Nanobody variants against a Flavobacteriaceae alpha/beta hydrolase

Target hydrolase, possibly a single domain: MQLTIQKSKSLLSLIFLFLTFQVVAQDQNLTGSWEGTLTTQGVELPVIFNISKAEGGYSSTMDSPAQGATGIPMDETKVSGNEITILFQQSGIKYVAKLEGDKLQGTFYQAGLELPLKMTKVDK

Starting nanobody: QVQLQESGGGLVQAGGSLRLSCAVSGIVSLILAMYWYRQAPGKQRELVAIINIDGSTDYADSAKGRFTISRDNTKNTVYLQMDNLKPEDTAVYYCNAQQLVGEYWGQGTQVTVSS

Predicted structure:
Amino acid sequence: MQLTIQKSKSLLSLIFLFLTFQVVAQDQNLTGSWEGTLTTQGVELPVIFNISKAEGGYSSTMDSPAQGATGIPMDETKVSGNEITILFQQSGIKYVAKLEGDKLQGTFYQAGLELPLKMTKVDK
Amino acid sequence: QVQLQESGGGLVQAGGSLRLSCAVSGIVSLILAMYWYRQAPGKQRELVAIINIDGSTDYADSAKGRFTISRDNTKNTVYLQMDNLKPEDTAVYYCNAQQLVGEYWGQGTQVTVSS
């Protein structure tokens, strides 16, 4: 009886540790600096989203290197499973992407444009 | 950075036509979209037409079939061709340029449609 109870408690502790490890690993996969390039009509515009964990969810900033703009705070950064949505109302920006392997595969929306935007995490 | 200058407004009789121009100077390569808006006295500014950098366009319901937005890249100029004008089209018309971050506005041009 006592030995069986101790085995059950140890197994439940291992399962709990695995569950918490999976959650922490997913958060680290999304956090960081993600770089991509919007391309249309021969124009290339680099975009960076800096994604960080915040109390109660995620936050992000955007850089627009071609404009010399850095650290523009986004209004919303929502994560549901492997999907991320970033909103910036002032410029009418929406980015919707899925984390697939080590890449974000998504669509960038602004002002009626819908552009594919693949992003990779930048090693600094 | 970016400067926008509207022209081509004026007084026209109902059923007539006008072509508005928006001349763009400065860092034009950073512009992703160009808009025409209008504002009648005592009303909120409303969107009329969009032209995106990829050439795609869209229109407000009130403009569809009568107004055409277009662009001449050799002149860095965006146009609004307005046909079959009605008194309710009377407004100040503004062009607007959208960058990835930020936007620019022209000073506006008056369009007056008499009955």

The target site was largely hydrophobic, with strand residues including V43, L45, M62, F88, F108 and L113 alongside the polar Q67, S91 and Q110. The nanobody reached it with all three CDR loops. Structures and binding effects alike were computed rather than measured. Numbering is sequential along each chain, and every change is to the nanobody.

The first variant was N52M+Q98N+L100S. N52 had packed against target G112 and L113, Q98 had grazed target S91 and Q110, and L100 had lain on target S64 and F108. The combination was predicted to impair binding severely, leaving no reliable pose. Losing hydrophobic bulk at 100 was one possible cause.

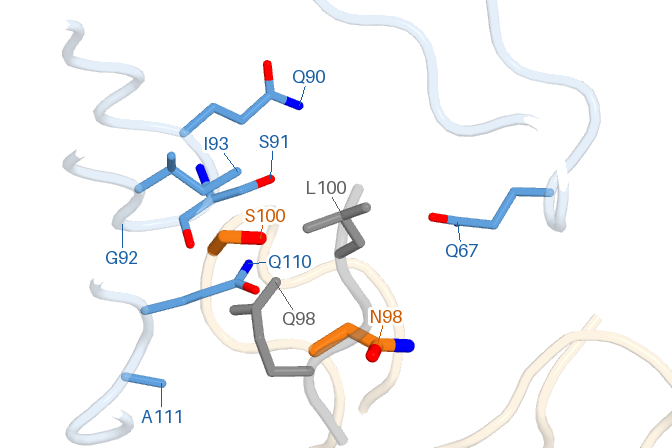
L100S and Q98N overlaid on the earlier pose near target Q67, S91 and Q110, with old side chains gray, new ones orange and target residues blue. Each close-up shows one of several predicted models, with close polar atoms joined by dashes; some don't hold up in repeat predictions, and the text doesn't count them.

L32Y+N52Q+L100T changed N52 and L100 again, plus L32, which rested on target L45 and L113. Predicted binding fell sharply, and the nanobody could not be placed with confidence. Both leucines had given way to hydroxyl-bearing residues, perhaps unsuited to their greasy surroundings.

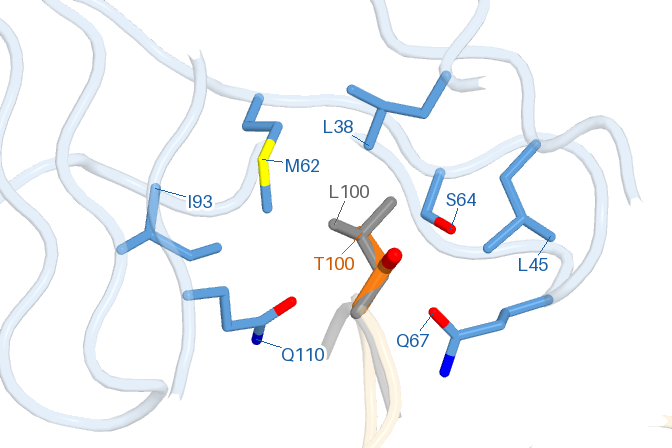
L100T overlaid on the earlier pose near target L45, M62 and S64.

L32F+Q99I altered the same CDR1 leucine and Q99, which hydrogen-bonded to target Q67 and, through its backbone, to target Q110. This pair was predicted to impair binding greatly. Without a dependable pose, neither the ring nor the branched isoleucine could be singled out.

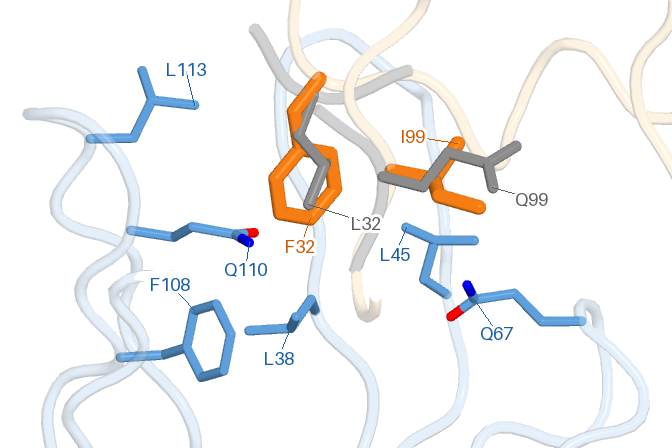
L32F and Q99I near target L45, Q67 and L113.

In L32H+D54Y+G102R, L32 and D54 had both touched target L113, while G102 had brushed target S91. A large loss of binding was predicted. The pose shifted, and R102 reached target Q67, G68 and A69, but H32 and Y54 scarcely met the target. Loosening the hold around target L113 probably outweighed the new contacts.

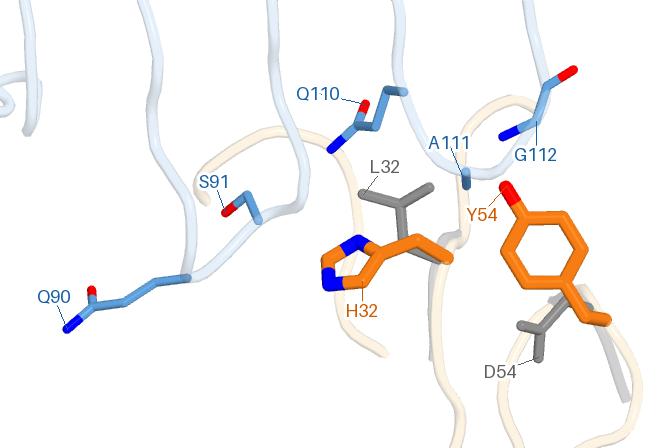
L32H and D54Y near target Q110, A111 and G112, with the old binder overlaid on the new pose.

L30V+I53V+V101D changed a residue in each loop. L30 had touched target A66, I53 had covered target V43 and L113, and V101 had made a backbone hydrogen bond to target Q67. Binding was predicted to suffer badly, and no credible pose emerged. Shortened side chains or a charge near hydrophobic surface could have been responsible.

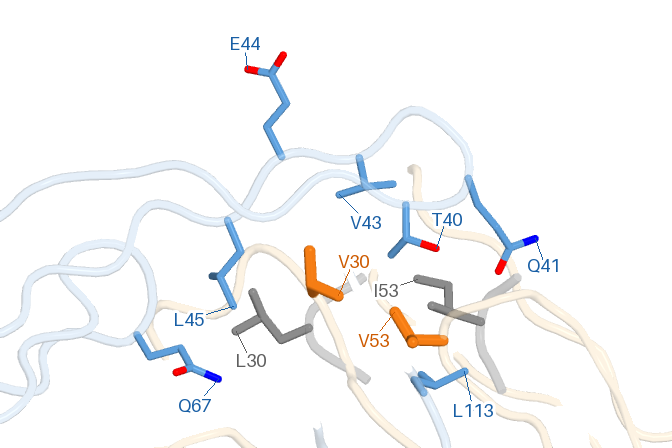
I53V and L30V near target V43, Q67 and L113.

S29E+Q99L+V101I replaced S29, marginally in contact with target V43, and both residues hydrogen-bonded to target Q67. It was predicted to improve binding and became the best design so far. E29 remained peripheral, L99 packed on target Q67, and I101 reached target M62, I72 and F88, with both backbone bonds preserved. N52 also gained a hydrogen bond to the target A111 backbone. Better hydrophobic burial seemed likely, though no change was isolated.

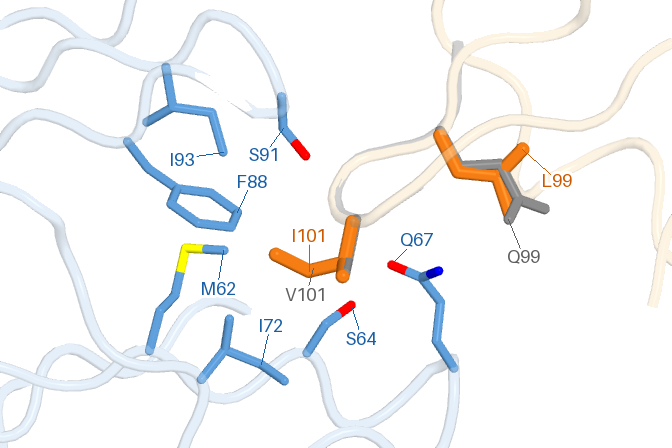
V101I and Q99L near target M62, Q67, I72 and F88.

L99H then exchanged the leucine lying against target Q67. This change alone was predicted to impair binding severely, and no trustworthy pose remained. A rigid, polar ring may have fitted poorly where the more flexible glutamine and leucine had been accommodated.

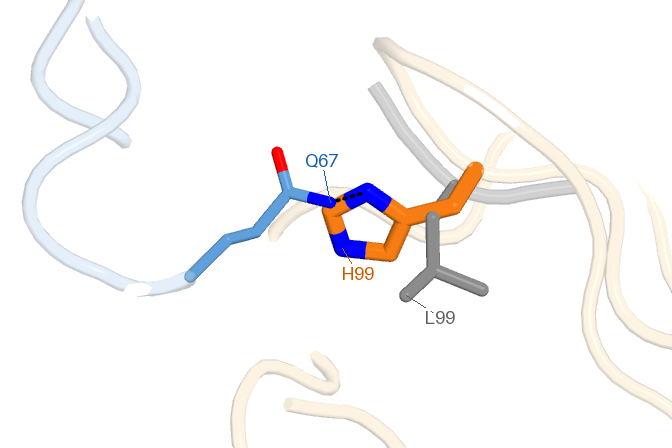
L99H beside target Q67.

N52W+Q98S+I101H changed the asparagine bonded to target A111, the glutamine skimming target S91 and Q110, and the isoleucine on target M62, I72 and F88. The prediction was for much weaker binding, with an uncertain pose. Tryptophan could not have reproduced the asparagine's bonding geometry, and histidine probably suited the hydrophobic patch poorly.

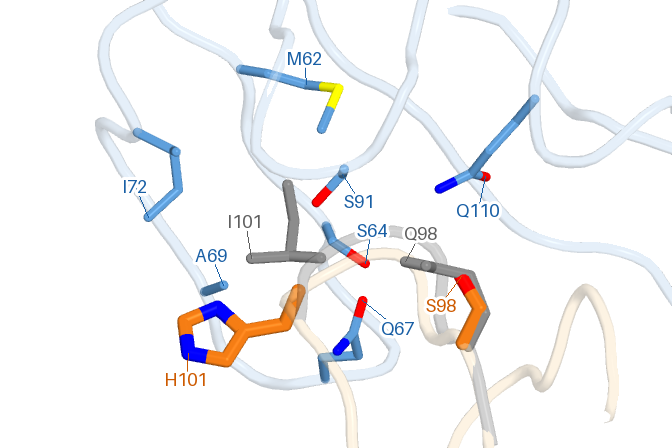
I101H and Q98S overlaid on the earlier pose near target M62, I72 and S91.

D54L+Q98Y replaced the aspartate on target L113 and the lightly engaged Q98. Together they were predicted to impair binding greatly. L54 touched target Q41 and L113, and Y98 packed on target S91 and bonded to the target Q90 backbone, while I53 lost target V43. These contacts did not explain so large a drop.

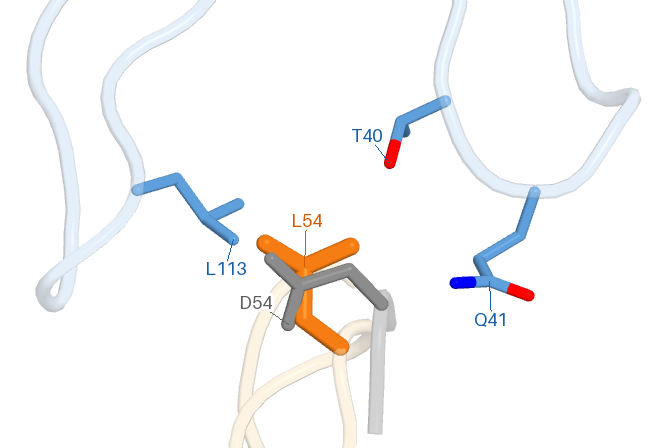
D54L near target T40, Q41 and L113.

L32F+N52Q+L100Y enlarged L32 on target L45 and L113, N52 at target A111, and L100 on target F108. Predicted binding dropped steeply, and no convincing pose was found. Crowding was plausible, though its source was unresolved.

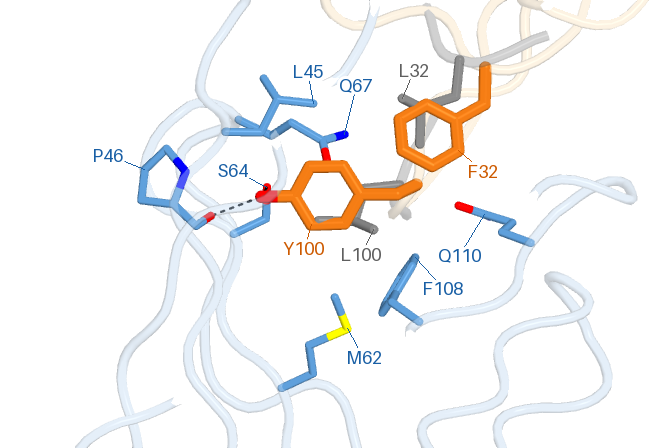
L100Y and L32F near target L45, M62 and F108.

Q98T shortened the glutamine that only brushed target S91 and Q110. It was predicted to impair binding severely. T98 made the same faint contacts, so these offered no explanation. Q98 may have helped shape CDR3.

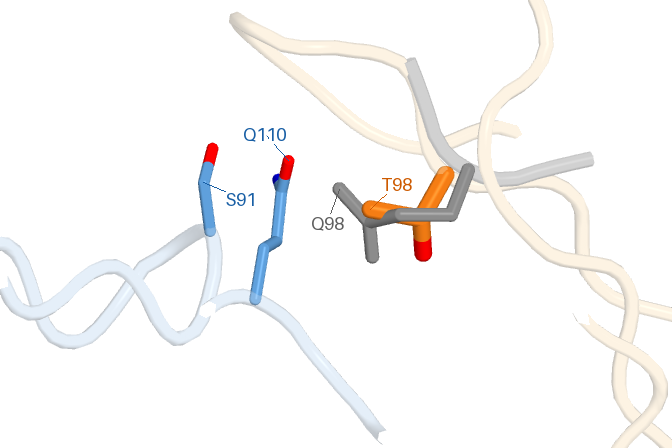
Q98T near target S91 and Q110.

D54L was next made alone, removing the charge beside target L113. It was predicted to improve binding and was carried forward. L54 packed against target Q41 and L113, and L100 gained target M62. Leucine presumably made a better neighbour for target L113 than a carboxylate, and the result implicated Q98Y in the earlier pair's loss.

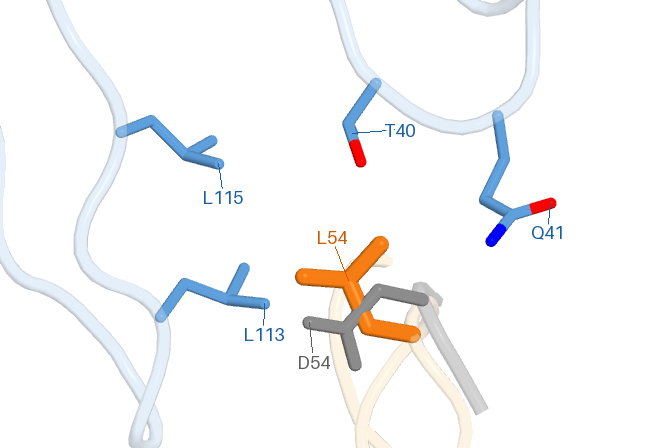
D54L near target Q41, L113 and L115.

L100F put a ring in place of the leucine touching target M62 and F108. The model predicted that it would impair binding. F100 kept those contacts and added target L38, V47, S64 and I93, but L30 lost target Q67. The ring may have filled the hollow at the expense of the fit elsewhere.

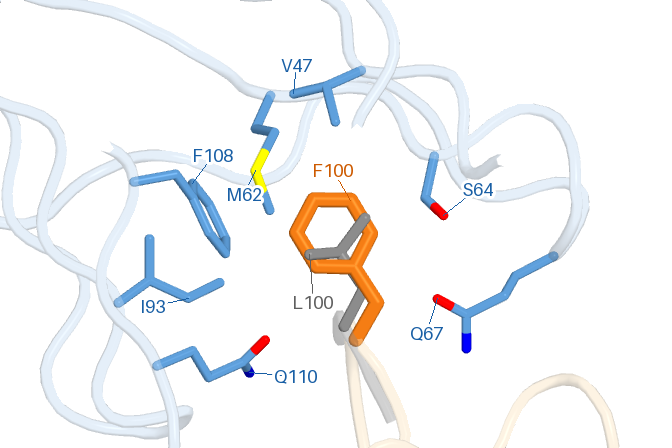
L100F among target V47, M62, I93 and F108.

A33V+N52V changed A33, which barely reached target A111, and N52, which bonded to that residue's backbone. Binding was predicted to be much impaired. V33 packed on target A111, V52 stayed on target L113, and nanobody R71 bonded to target Q41. Valine could not supply the asparagine's hydrogen bond, a likely cost.

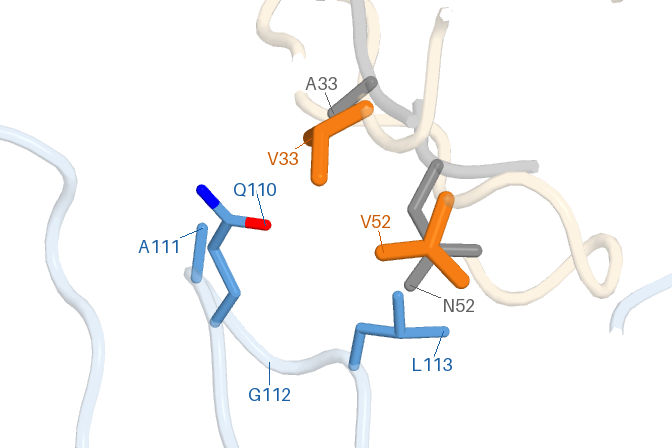
N52V and A33V near target A111, G112 and L113.

Y35F+G102S altered a tyrosine at the fringe of target A111 and a glycine whose backbone bonded to target S91. Predicted binding was essentially unchanged, and the pair was not kept. Both new residues touched the target only lightly, while the I101 backbone took up a bond to target S91, perhaps compensating.

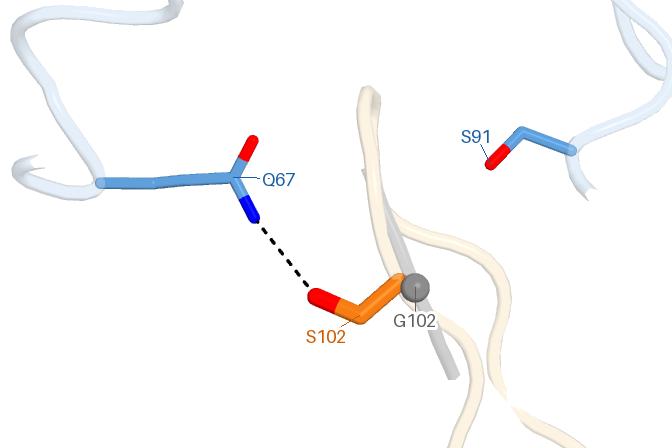
G102S near target Q67 and S91.

L32M+L100I replaced the leucine on target L45 and L113 and the leucine on target M62 and F108. This variant was predicted to improve binding, making it the best design so far. M32 kept target L113, while I100 packed on target L45 and M62 and added a backbone bond to target S91. E29 settled against target V43. Reshaping these side chains without adding rings may have seated the loops better, though their contributions were not separated.

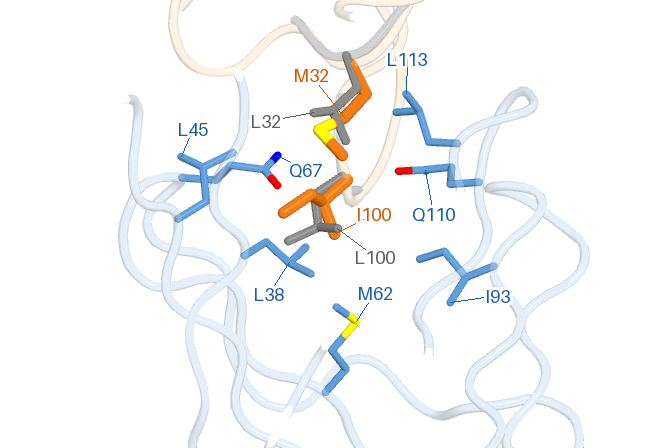
L100I and L32M near target L45, M62 and L113.

E29V+I53L changed E29, now on target V43, and I53, which packed on target T40 and L113 with a backbone bond to target Q41. The pair was predicted to impair binding. L53 retained those contacts, but V29 moved to target A66, and L30 traded target A66 and Q67 for L45. The rearranged CDR1 was the likelier cause.

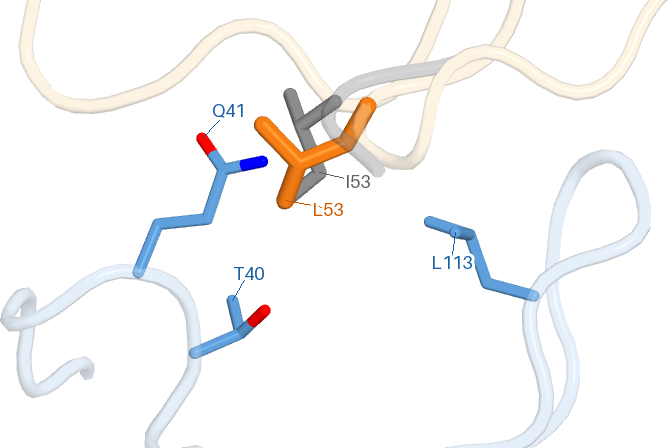
I53L near target T40, Q41 and L113.

Y35H+I50V+G102I replaced two residues near target A111, with I50 the more firmly packed, and the glycine bonded to target S91. Weaker binding was predicted. Neither H35 nor V50 held a steady contact, I102 turned to target Q67, and Q98 lost a bond to the target S91 backbone. Uncovering target A111 and rearranging CDR3 may both have contributed.

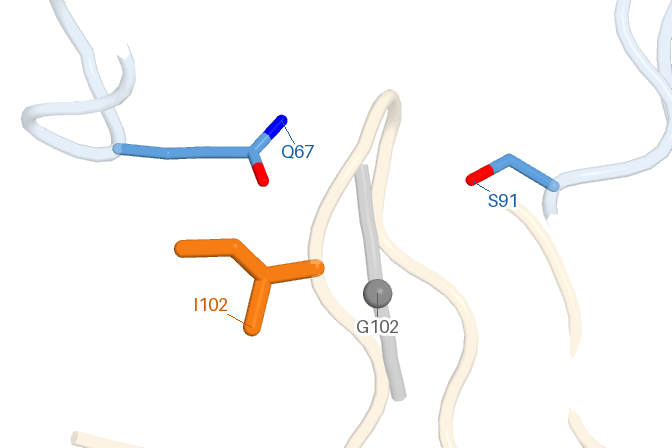
G102I near target Q67 and S91.

I101V trimmed the isoleucine on target M62, I72 and F88. It was predicted to leave binding about the same and was not adopted. V101 kept target I72 and the backbone bond to target Q67, suggesting that isoleucine's extra reach mattered little in this background.

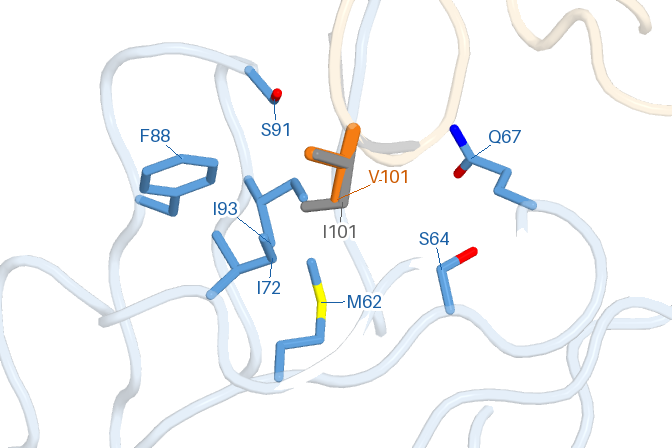
I101V near target M62, Q67, I72 and F88.

The best design overall carried S29E+L32M+D54L+Q99L+L100I+V101I. It had a confidently modelled interface and was predicted to bind far better than the starting nanobody.

Final sequence: QVQLQESGGGLVQAGGSLRLSCAVSGIVELIMAMYWYRQAPGKQRELVAIINILGSTDYADSAKGRFTISRDNTKNTVYLQMDNLKPEDTAVYYCNAQLIIGEYWGQGTQVTVSS

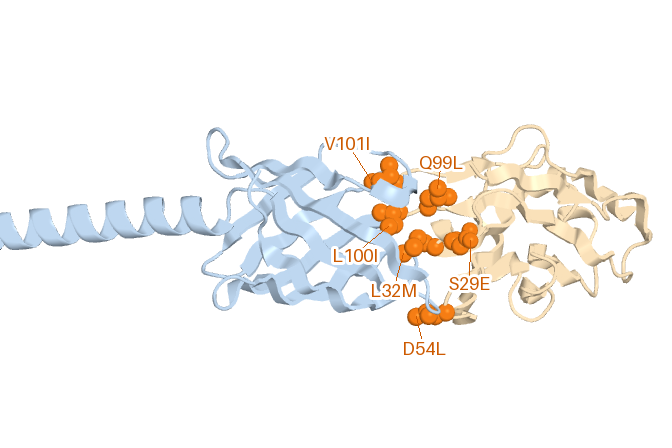
The final complex, with the target pale blue, the nanobody pale orange and the changed side chains as orange spheres.

The predictions favored aliphatic side chains supported by backbone hydrogen bonds. In CDR3, that meant leucine at 99 against target Q67, isoleucine at 100 on target L45 and M62, and isoleucine or valine at 101 by target I72, with the loop's backbone bonded to target Q67, S91 and Q110. Around target L113, they favored methionine at 32, isoleucine at 53 and leucine at 54, with I50 covering target A111.

Two polar nanobody residues appeared worth keeping: N52, bonded to the target A111 backbone, and Q98, bonded to that of target S91. Every variant replacing either was predicted to be much worse, although only Q98 was changed alone. The predictions also argued against rings at 99 and 100 and, from combined changes only, against rings at 32 and polar residues at 100 and 101. Extra contacts did not by themselves bring better predicted binding.